The site on this SMI1/KNR4 family protein poses a mixed chemical problem. A nanobody has to cover aromatic and aliphatic side chains while also satisfying the acids, amides and exposed backbone of the loops around them.

Target: MTDANHADADDLLRLTALCPPPMESGKSRSDPSEQTVRNIPGSHHNLVRTYGTGCFDEFLWIFATGADNVNLDIDAATSTTQSTLGLKDAPTLREALSRHHTTPEDLIQWGVTDNGDSLLWIPDGDPAGWPTAVIQAGQLDFAISPRSSTGVVLDLLTGALRLRFFPDDFPSSHPEFSPNPYT

Starting nanobody: EVQLVESGGGLVQPGGSLRLSCAASGFSMALASIAWFRQAPGKEREGVSGINNGDGKTYYADSVKGRFTISSDNAKNTVYLQMNSLRPEDTAVYYCARPSPANRDYYSAEDMKYWGKGTLVTVSS

A model of the two together, with the target as the first chain:
């Protein structure tokens, strides 16, 4: 628990060095709802507080609890995706998740790629230790990382995590974060 | 690879009906906005209708309101455009398109990231 929190804080520091957050214009990135509705990793609240909702390299979108844009809201996205995954026969995914005492219907979505691949926590045990499933759009392939959202983003942007179903031009050589321009 | 494949186009008499399908692969429609555009000969591509599957909101161009209905079937990963009371001026190649996942607006072709190859609709006696 304590080691996971220090690793997550280190990951955020490394991420901000690699891909600086947006320049502030007197604004604060607080998320007052972060503790009230859904129990998610505290590291994700810190990620959203630092960057806001938006995307890395115009490709990897980050969700938040209570987002004004419903397309970037963790709860709305999770509800829809759990329903969709529950309708699919996915024995290989179900077997992999069973090792984490979890089913596809339990996954909690924290992000999406521009191609529609989903990034979801596997809610096994303490939220601070939740790993991430990355599920290809159409559910033909998936990967499981032991890291939470910040660590997965860092690994994707540094190339430490390479997924064969992501495009060859992601990540860029100079990763950029773009705040969500949509309301 | 993200792909959008339109089908259902054809020749129909004025006043007739057609149903277009846009089948998606390489992404889930569950949270996607999908829009239909059309391009008549010699004209610019114009927006026809769109749906945001995240909140269920729909859009229709004024020229098609009351005649066209957009819907989706997320289990089949498909969006439909039901076209009723067709007129000769509806003759066009119809395209489905998808913007960025976060974009709630689907009115302008410049906002679209992925396009299908199109399906021809001809309304003629």
């Amino acid at each position: 628990m304590t080691d996971a929190n220090h690793a997550d804080a280190d990951d955020l520091l490394r991420l901000t060095a690699l891909c600086p957050p947006p320049m502030e214009s007197g604004k604060s990135r607080s998320d007052p709802s972060e503790q009230t509705v859904r129990n998610i990793p505290g590291s994700h609240h810190n990620l959203v507080r630092t960057y806001g909702t938006g995307c890395f390299d115009e490709f990897l979108w980050i969700f938040a609890t209570g987002a004004d844009n419903v397309n970037l809201d963790i709860d709305a996205a999770t509800s829809t995706t759990q329903s969709t995954l529950g309708l699919k026969d996915a024995p290989t995914l179900r077997e992999a998740l069973s090792r984490h005492h979890t089913t596809p219907e339990d996954l909690i979505q924290w992000g999406v790629t521009d191609n529609g691949d989903s990034l979801l926590w596997i809610p096994d045990g303490d939220p601070a230790g939740w790993p991430t499933a990355v599920i290809q759009a159409g559910q033909l392939d998936f990967a499981i990382s032991p890291r939470s959202s910040t660590g997965v983003v860092l690994d994707l942007l540094t190339g430490a995590l390479r997924l064969r179903f992501f495009p060859d031009d992601f990540p860029s050589s100079h990763p950029e974060f773009s705040p969500n321009p949509y309301t | 690879e993200v792909q959008l494949v339109e089908s259902g186009g054809g020749l129909v008499q004025p006043g007739g009906s057609l149903r277009l399908s846009c089948a998606a692969s390489g992404f889930s429609m569950a949270l996607a906005s999908i829009a239909w555009f059309r391009q008549a000969p010699g004209k610019e591509r114009e927006g026809v209708s769109g749906i945001n599957n995240g909140d269920g909101k729909t859009y229709y161009a004024d020229s098609v309101k009351g005649r066209f209905t957009i819907s989706s079937d997320n289990a089949k990963n498909t969006v439909y455009l039901q076209m009723n009371s067709l007129r000769p001026e509806d003759t066009a190649v119809y395209y489905c398109a998808r913007p960025s996942p976060a974009n709630r607006d689907y009115y302008s072709a410049e906002d679209m990231k992925y396009w299908g190859k199109g399906t021809l609709v001809t309304v003629s006696s």

The structures and binding changes here all come from prediction, with nothing measured in the lab. Numbering is sequential along each chain, not an antibody scheme.

At the start, CDR3 does most of the work. Its Pro101 and Ala102 sit against target Trp61, its Arg98 and Lys113 engage target Asp114, and several of its residues lean on target Tyr182. Each step mutates the parent sequence, meaning the best nanobody so far, and is compared with it.

The first step is A32I in CDR1, and computed binding holds level. Alanine has no steady contact, and isoleucine only grazes target Gly116, while binder Arg104 loses target Thr183. The parent stays.

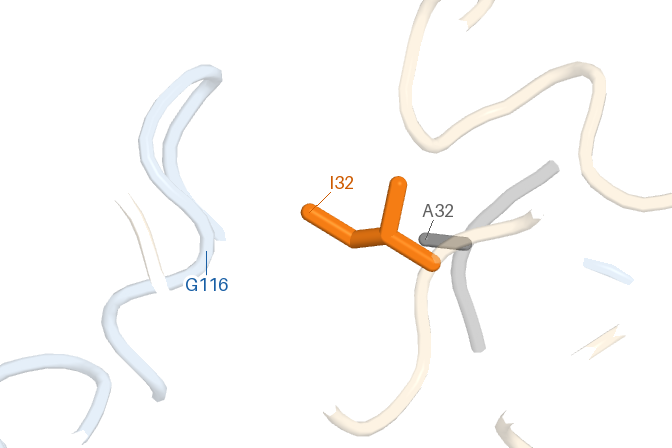
A32I near target Gly116, with the old side chain gray, the new one orange and target residues blue. These views use one predicted model apiece and draw its polar contacts as dashes; the text follows the consensus of the predictions, so the two can differ.

With D55E+Y114I, computed binding is again essentially unchanged. The longer acid in CDR2 rests against target Val70, but CDR3 position 114 loses its faint contact with target Asp114 and Asn115. These small changes may cancel, and neither mutation is kept.

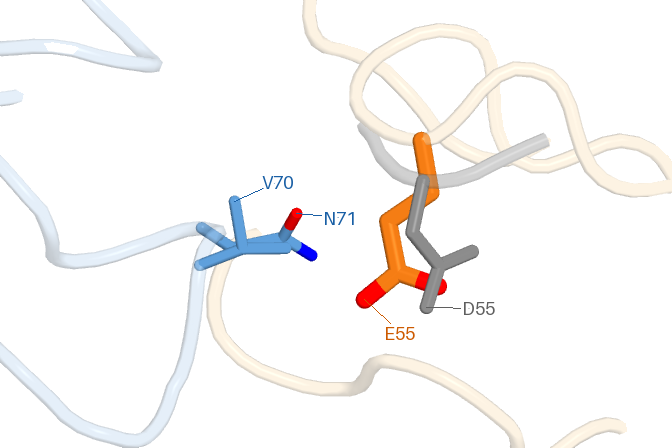
D55E beside target Val70 and Asn71.

Next comes P101I+R104I in CDR3, and computed binding goes up. Ile101 keeps proline's contacts with target Trp61 and Asp114, adds Val112, and makes backbone hydrogen bonds to Asn71 and Asp114. Unlike proline, it has a backbone NH to donate, which plausibly helps. Ile104 trades target Asn69 and Thr183 for Asn71, which also gains a hydrogen bond from binder Asn52. The credit cannot be split, and the pair enters the parent sequence.

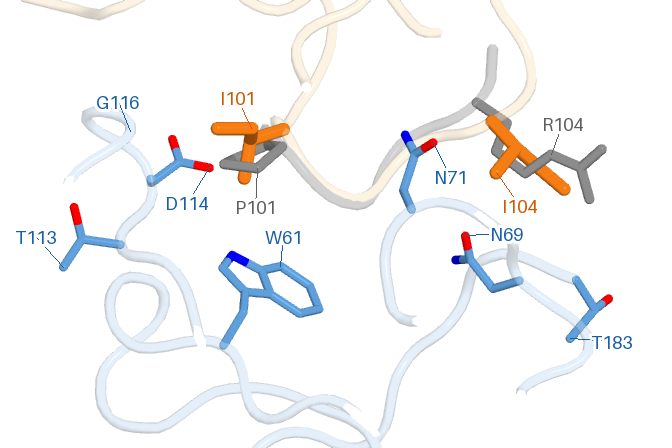
P101I+R104I among target Trp61, Asn69, Asn71, Asp114 and Thr183.

A102K sends computed binding down sharply. The alanine nestles among target Trp61, Leu72 and Tyr182, with its backbone bonded to Asn69. With lysine, the nanobody has no reliable placement, probably because a long, charged chain cannot fit that hydrophobic niche. Alanine stays.

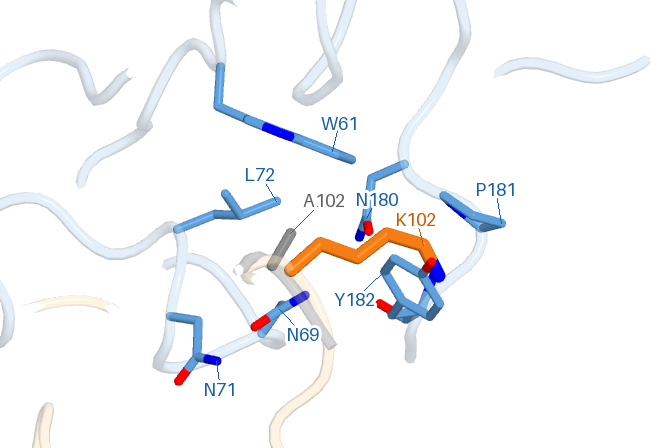
A102K laid onto the parent's pose, near target Trp61, Asn69, Leu72 and Tyr182.

After F27H in CDR1, computed binding goes up. Both rings lie against target Asn115, so the direct contact explains little. Elsewhere, binder Ser28 meets target Gly116, the binder Leu31 backbone bonds to target Asn71, and framework Ala75 reaches target Leu87, suggesting a subtle reseating. His27 is carried forward.

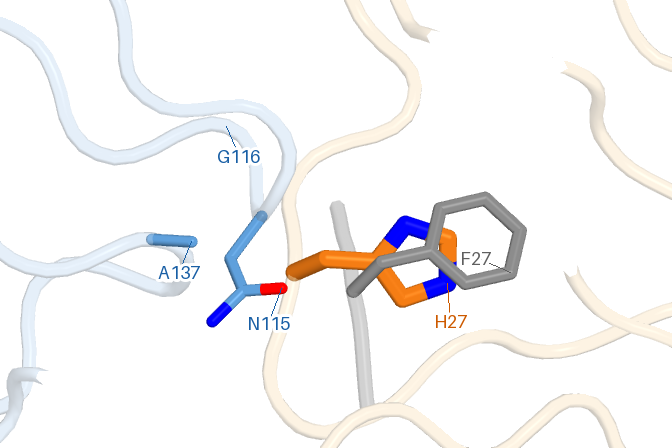
F27H beside target Asn115, Gly116 and Ala137.

For S28E+A102K, computed binding goes down steeply. No dependable pose remains to show what replaces binder Ser28's contacts with target Asn115, Gly116 and Ala137. Lys102 alone has the same effect, so this discarded pair says little about Glu28.

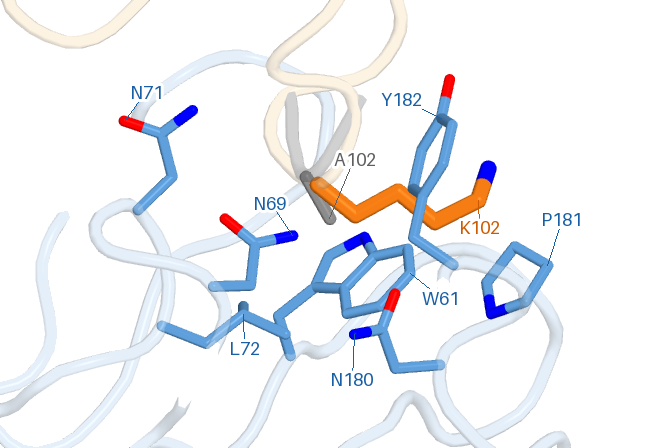
A102K near target Trp61, Leu72 and Tyr182.

K113T in CDR3 brings computed binding down. Lysine forms a salt bridge with target Asp114, which the short, neutral threonine cannot replace, and binder Leu31 also loses its backbone bond. The charge appears useful, and lysine is retained.

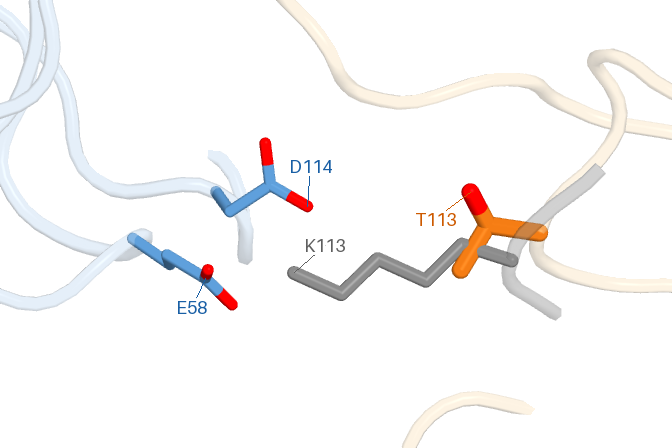
K113T with target Glu58 and Asp114.

D105Y, also in CDR3, leaves computed binding about where it was. Aspartate has no lasting contact, whereas tyrosine lies against target Tyr182 and bonds to the Thr183 backbone. Binder His27, Ala75 and Ser100 each lose a contact, though, which may offset the gain. The parent is unchanged.

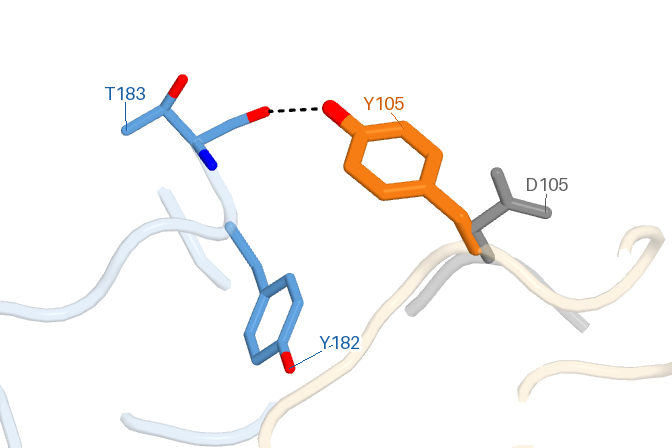
D105Y beside target Tyr182 and Thr183.

Computed binding goes down with I101L+Y114F. Leu101 keeps the backbone bonds but loses target Trp61, and Phe114 gives up tyrosine's marginal contacts. CDR1 loosens too. Since binder Tyr114 was replaced earlier without apparent cost, leucine's different branching is the likelier cause, though it is not isolated. Both are dropped.

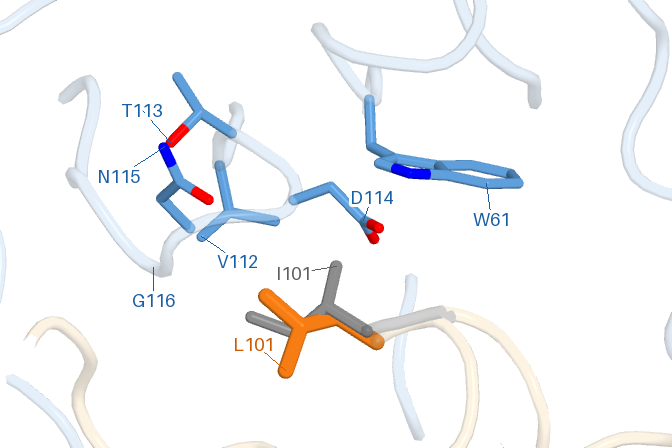
I101L among target Trp61, Val112 and Asp114.

S28D+A102G makes no appreciable difference to computed binding. Asp28 loses serine's backbone bond to target Asn115 and only skims that loop. Gly102 keeps the bond to target Asn69 but gives up alanine's hydrophobic contacts. A new hydrogen bond from binder Tyr114 to target Asp114 may compensate. Glycine seems tolerable, but the parent stands.

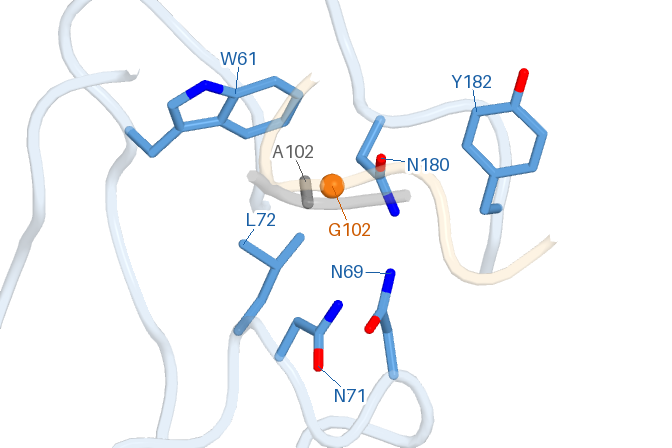
A102G near target Trp61, Asn69, Leu72 and Tyr182.

With S28E+G54V, computed binding goes up by a wide margin. Glu28 gives up serine's bond to target Asn115 but forms a salt bridge with Lys88 and a hydrogen bond to the Gly138 backbone. In CDR2, where glycine hardly reaches the target, Val54 fits against target Val70, Asn71 and Ala76, and its backbone bonds to Thr80. Either could contribute, and both join the parent sequence.

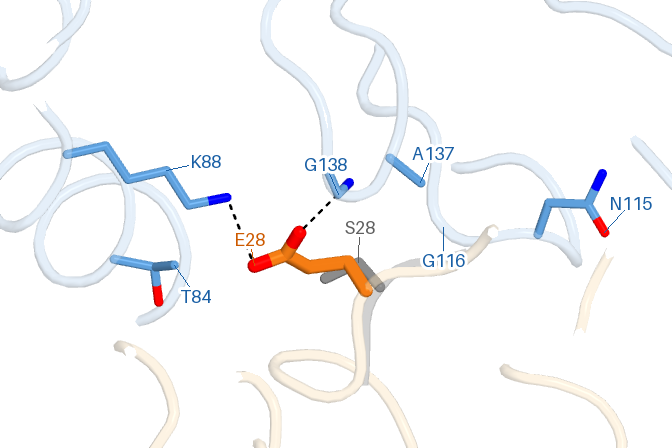
S28E with target Lys88, Asn115, Ala137 and Gly138.

E28S+N103S keeps computed binding roughly steady. Ser28 swaps the salt bridge for its old backbone bond to target Asn115. Ser103, like asparagine, touches target Tyr182, and it adds a backbone bond to Asn71. This hints that Val54 supplies much of the previous gain, unless Ser103 masks a loss. Glu28 and Asn103 remain.

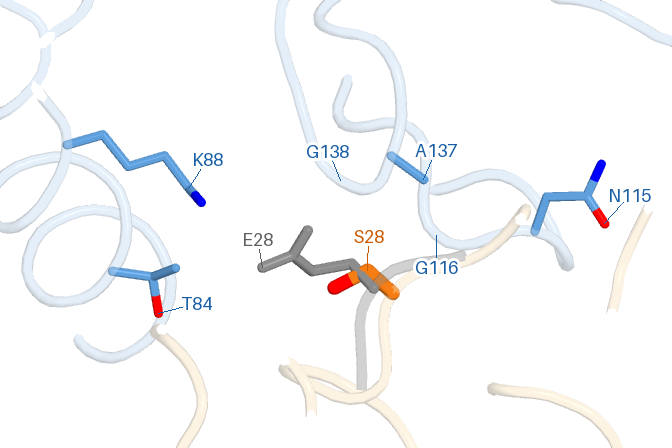
E28S with target Lys88, Asn115 and Gly138.

Under S100I in CDR3, computed binding goes down drastically. Serine hydrogen-bonds to target Asp114 while touching Tyr182, and with isoleucine no trustworthy pose emerges. Losing the hydroxyl and adding branched bulk could both matter, so serine stays.

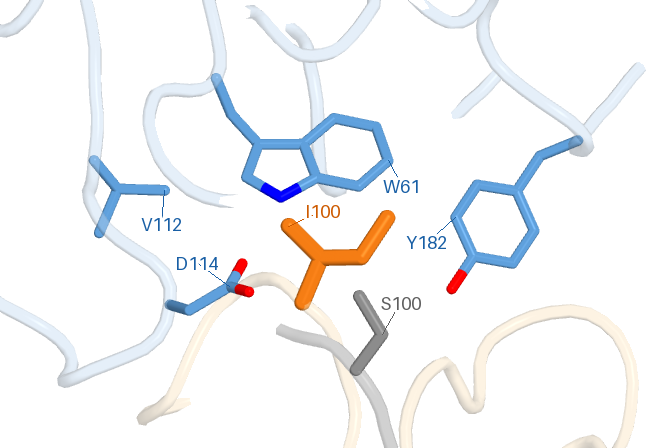
S100I near target Trp61, Asp114 and Tyr182.

A30S+A102F also takes computed binding far down. CDR1 position 30 brushes target Thr80 and Thr84 either way. Phe102 keeps alanine's contacts and adds target Pro181, but binder Val54 loses target Val70 and binder Ser100 loses target Tyr182. The ring probably pries the surfaces apart, consistent with a niche that takes only small residues. Neither mutation is kept.

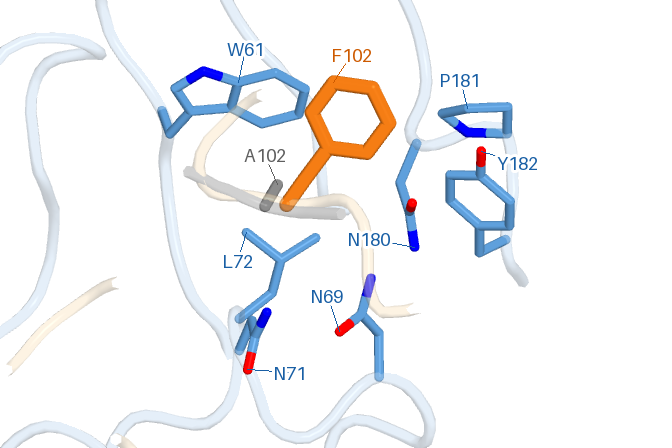
A102F among target Trp61, Leu72, Pro181 and Tyr182.

R98K looks conservative, yet computed binding goes down heavily. Arginine in CDR3 both bonds to the backbone of target Asp114 and forms a salt bridge with its side chain. Lysine manages only the backbone bond, and binder Ser100 slips off target Tyr182. The broad guanidinium group seems necessary for the double grip, so arginine is retained.

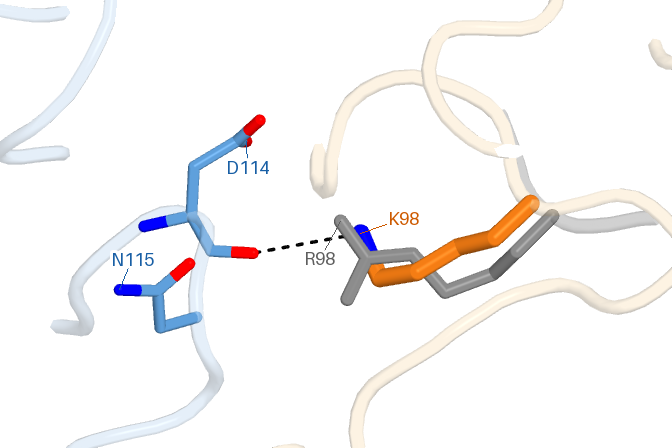
R98K beside target Asp114 and Asn115.

With L31R+N103H, computed binding goes a long way down. CDR1 Leu31 rests on target Ala77 and Thr80, while arginine merely grazes residues such as Phe63 and Val112, with no salt bridge. His103 adds hydrogen bonds to target Asn71 and Tyr182, but binder Ser100 loses its bond to target Asp114 and binder Ile101 leaves target Trp61. An unpaired charge is a plausible culprit, although histidine may share the blame. The parent stays.

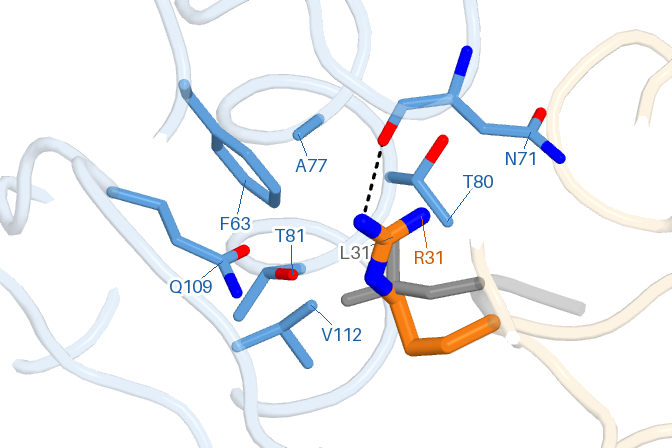
L31R among target Phe63, Ala77, Thr80 and Val112.

V54I+I104K moves computed binding up. Ile54 keeps target Asn71 and Ala76 but loses Val70 and the backbone bond to Thr80. Lys104 leaves target Asn71, covers Val70 and bonds to the Thr183 backbone, as the original arginine did. A long chain with a polar tip may suit this spot, though the effects are not separated. Both are kept.

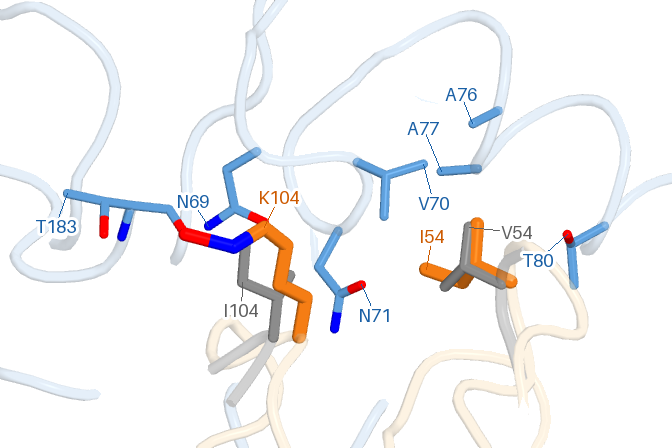
V54I+I104K with target Val70, Asn71, Ala76, Thr80 and Thr183.

That makes the best design F27H+S28E+G54I+P101I+R104K, with a confidently modelled interface and computed binding far above the start.

Final nanobody: EVQLVESGGGLVQPGGSLRLSCAASGHEMALASIAWFRQAPGKEREGVSGINNIDGKTYYADSVKGRFTISSDNAKNTVYLQMNSLRPEDTAVYYCARPSIANKDYYSAEDMKYWGKGTLVTVSS

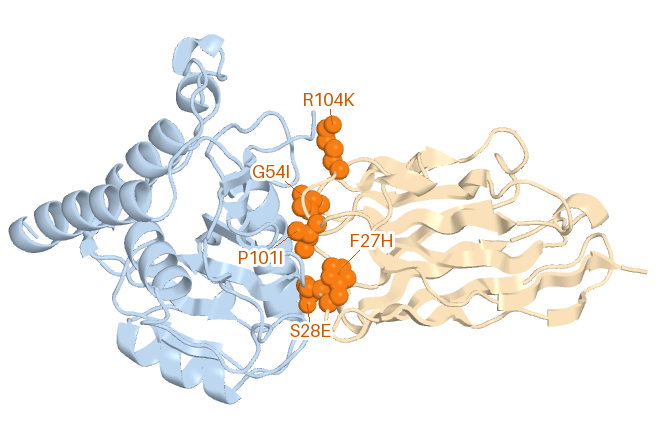
The final complex, with the target pale blue, the nanobody pale orange and the side chains that differ from the start as orange spheres.

For this target, the predictions favor a closely fitted CDR3. Binder Arg98, Ser100 and Lys113 hold target Asp114, Ile101 covers target Trp61 and Val112, and a small residue at 102, alanine or perhaps glycine, sits by target Leu72 and Tyr182. Around that core they favor histidine at binder position 27 and, on evidence from paired mutations, a branched hydrophobe at 54 against target Asn71 and Ala76 and lysine at 104 reaching target Thr183. Binder Glu28 pairs with target Lys88, though serine may serve as well.

The predictions argue against bulk at binder positions 100 and 102, lysine in place of Arg98, removing the charge at 113 and, less certainly, arginine at 31 or leucine at 101. New contacts at the edges bring little predicted benefit when they cost existing ones.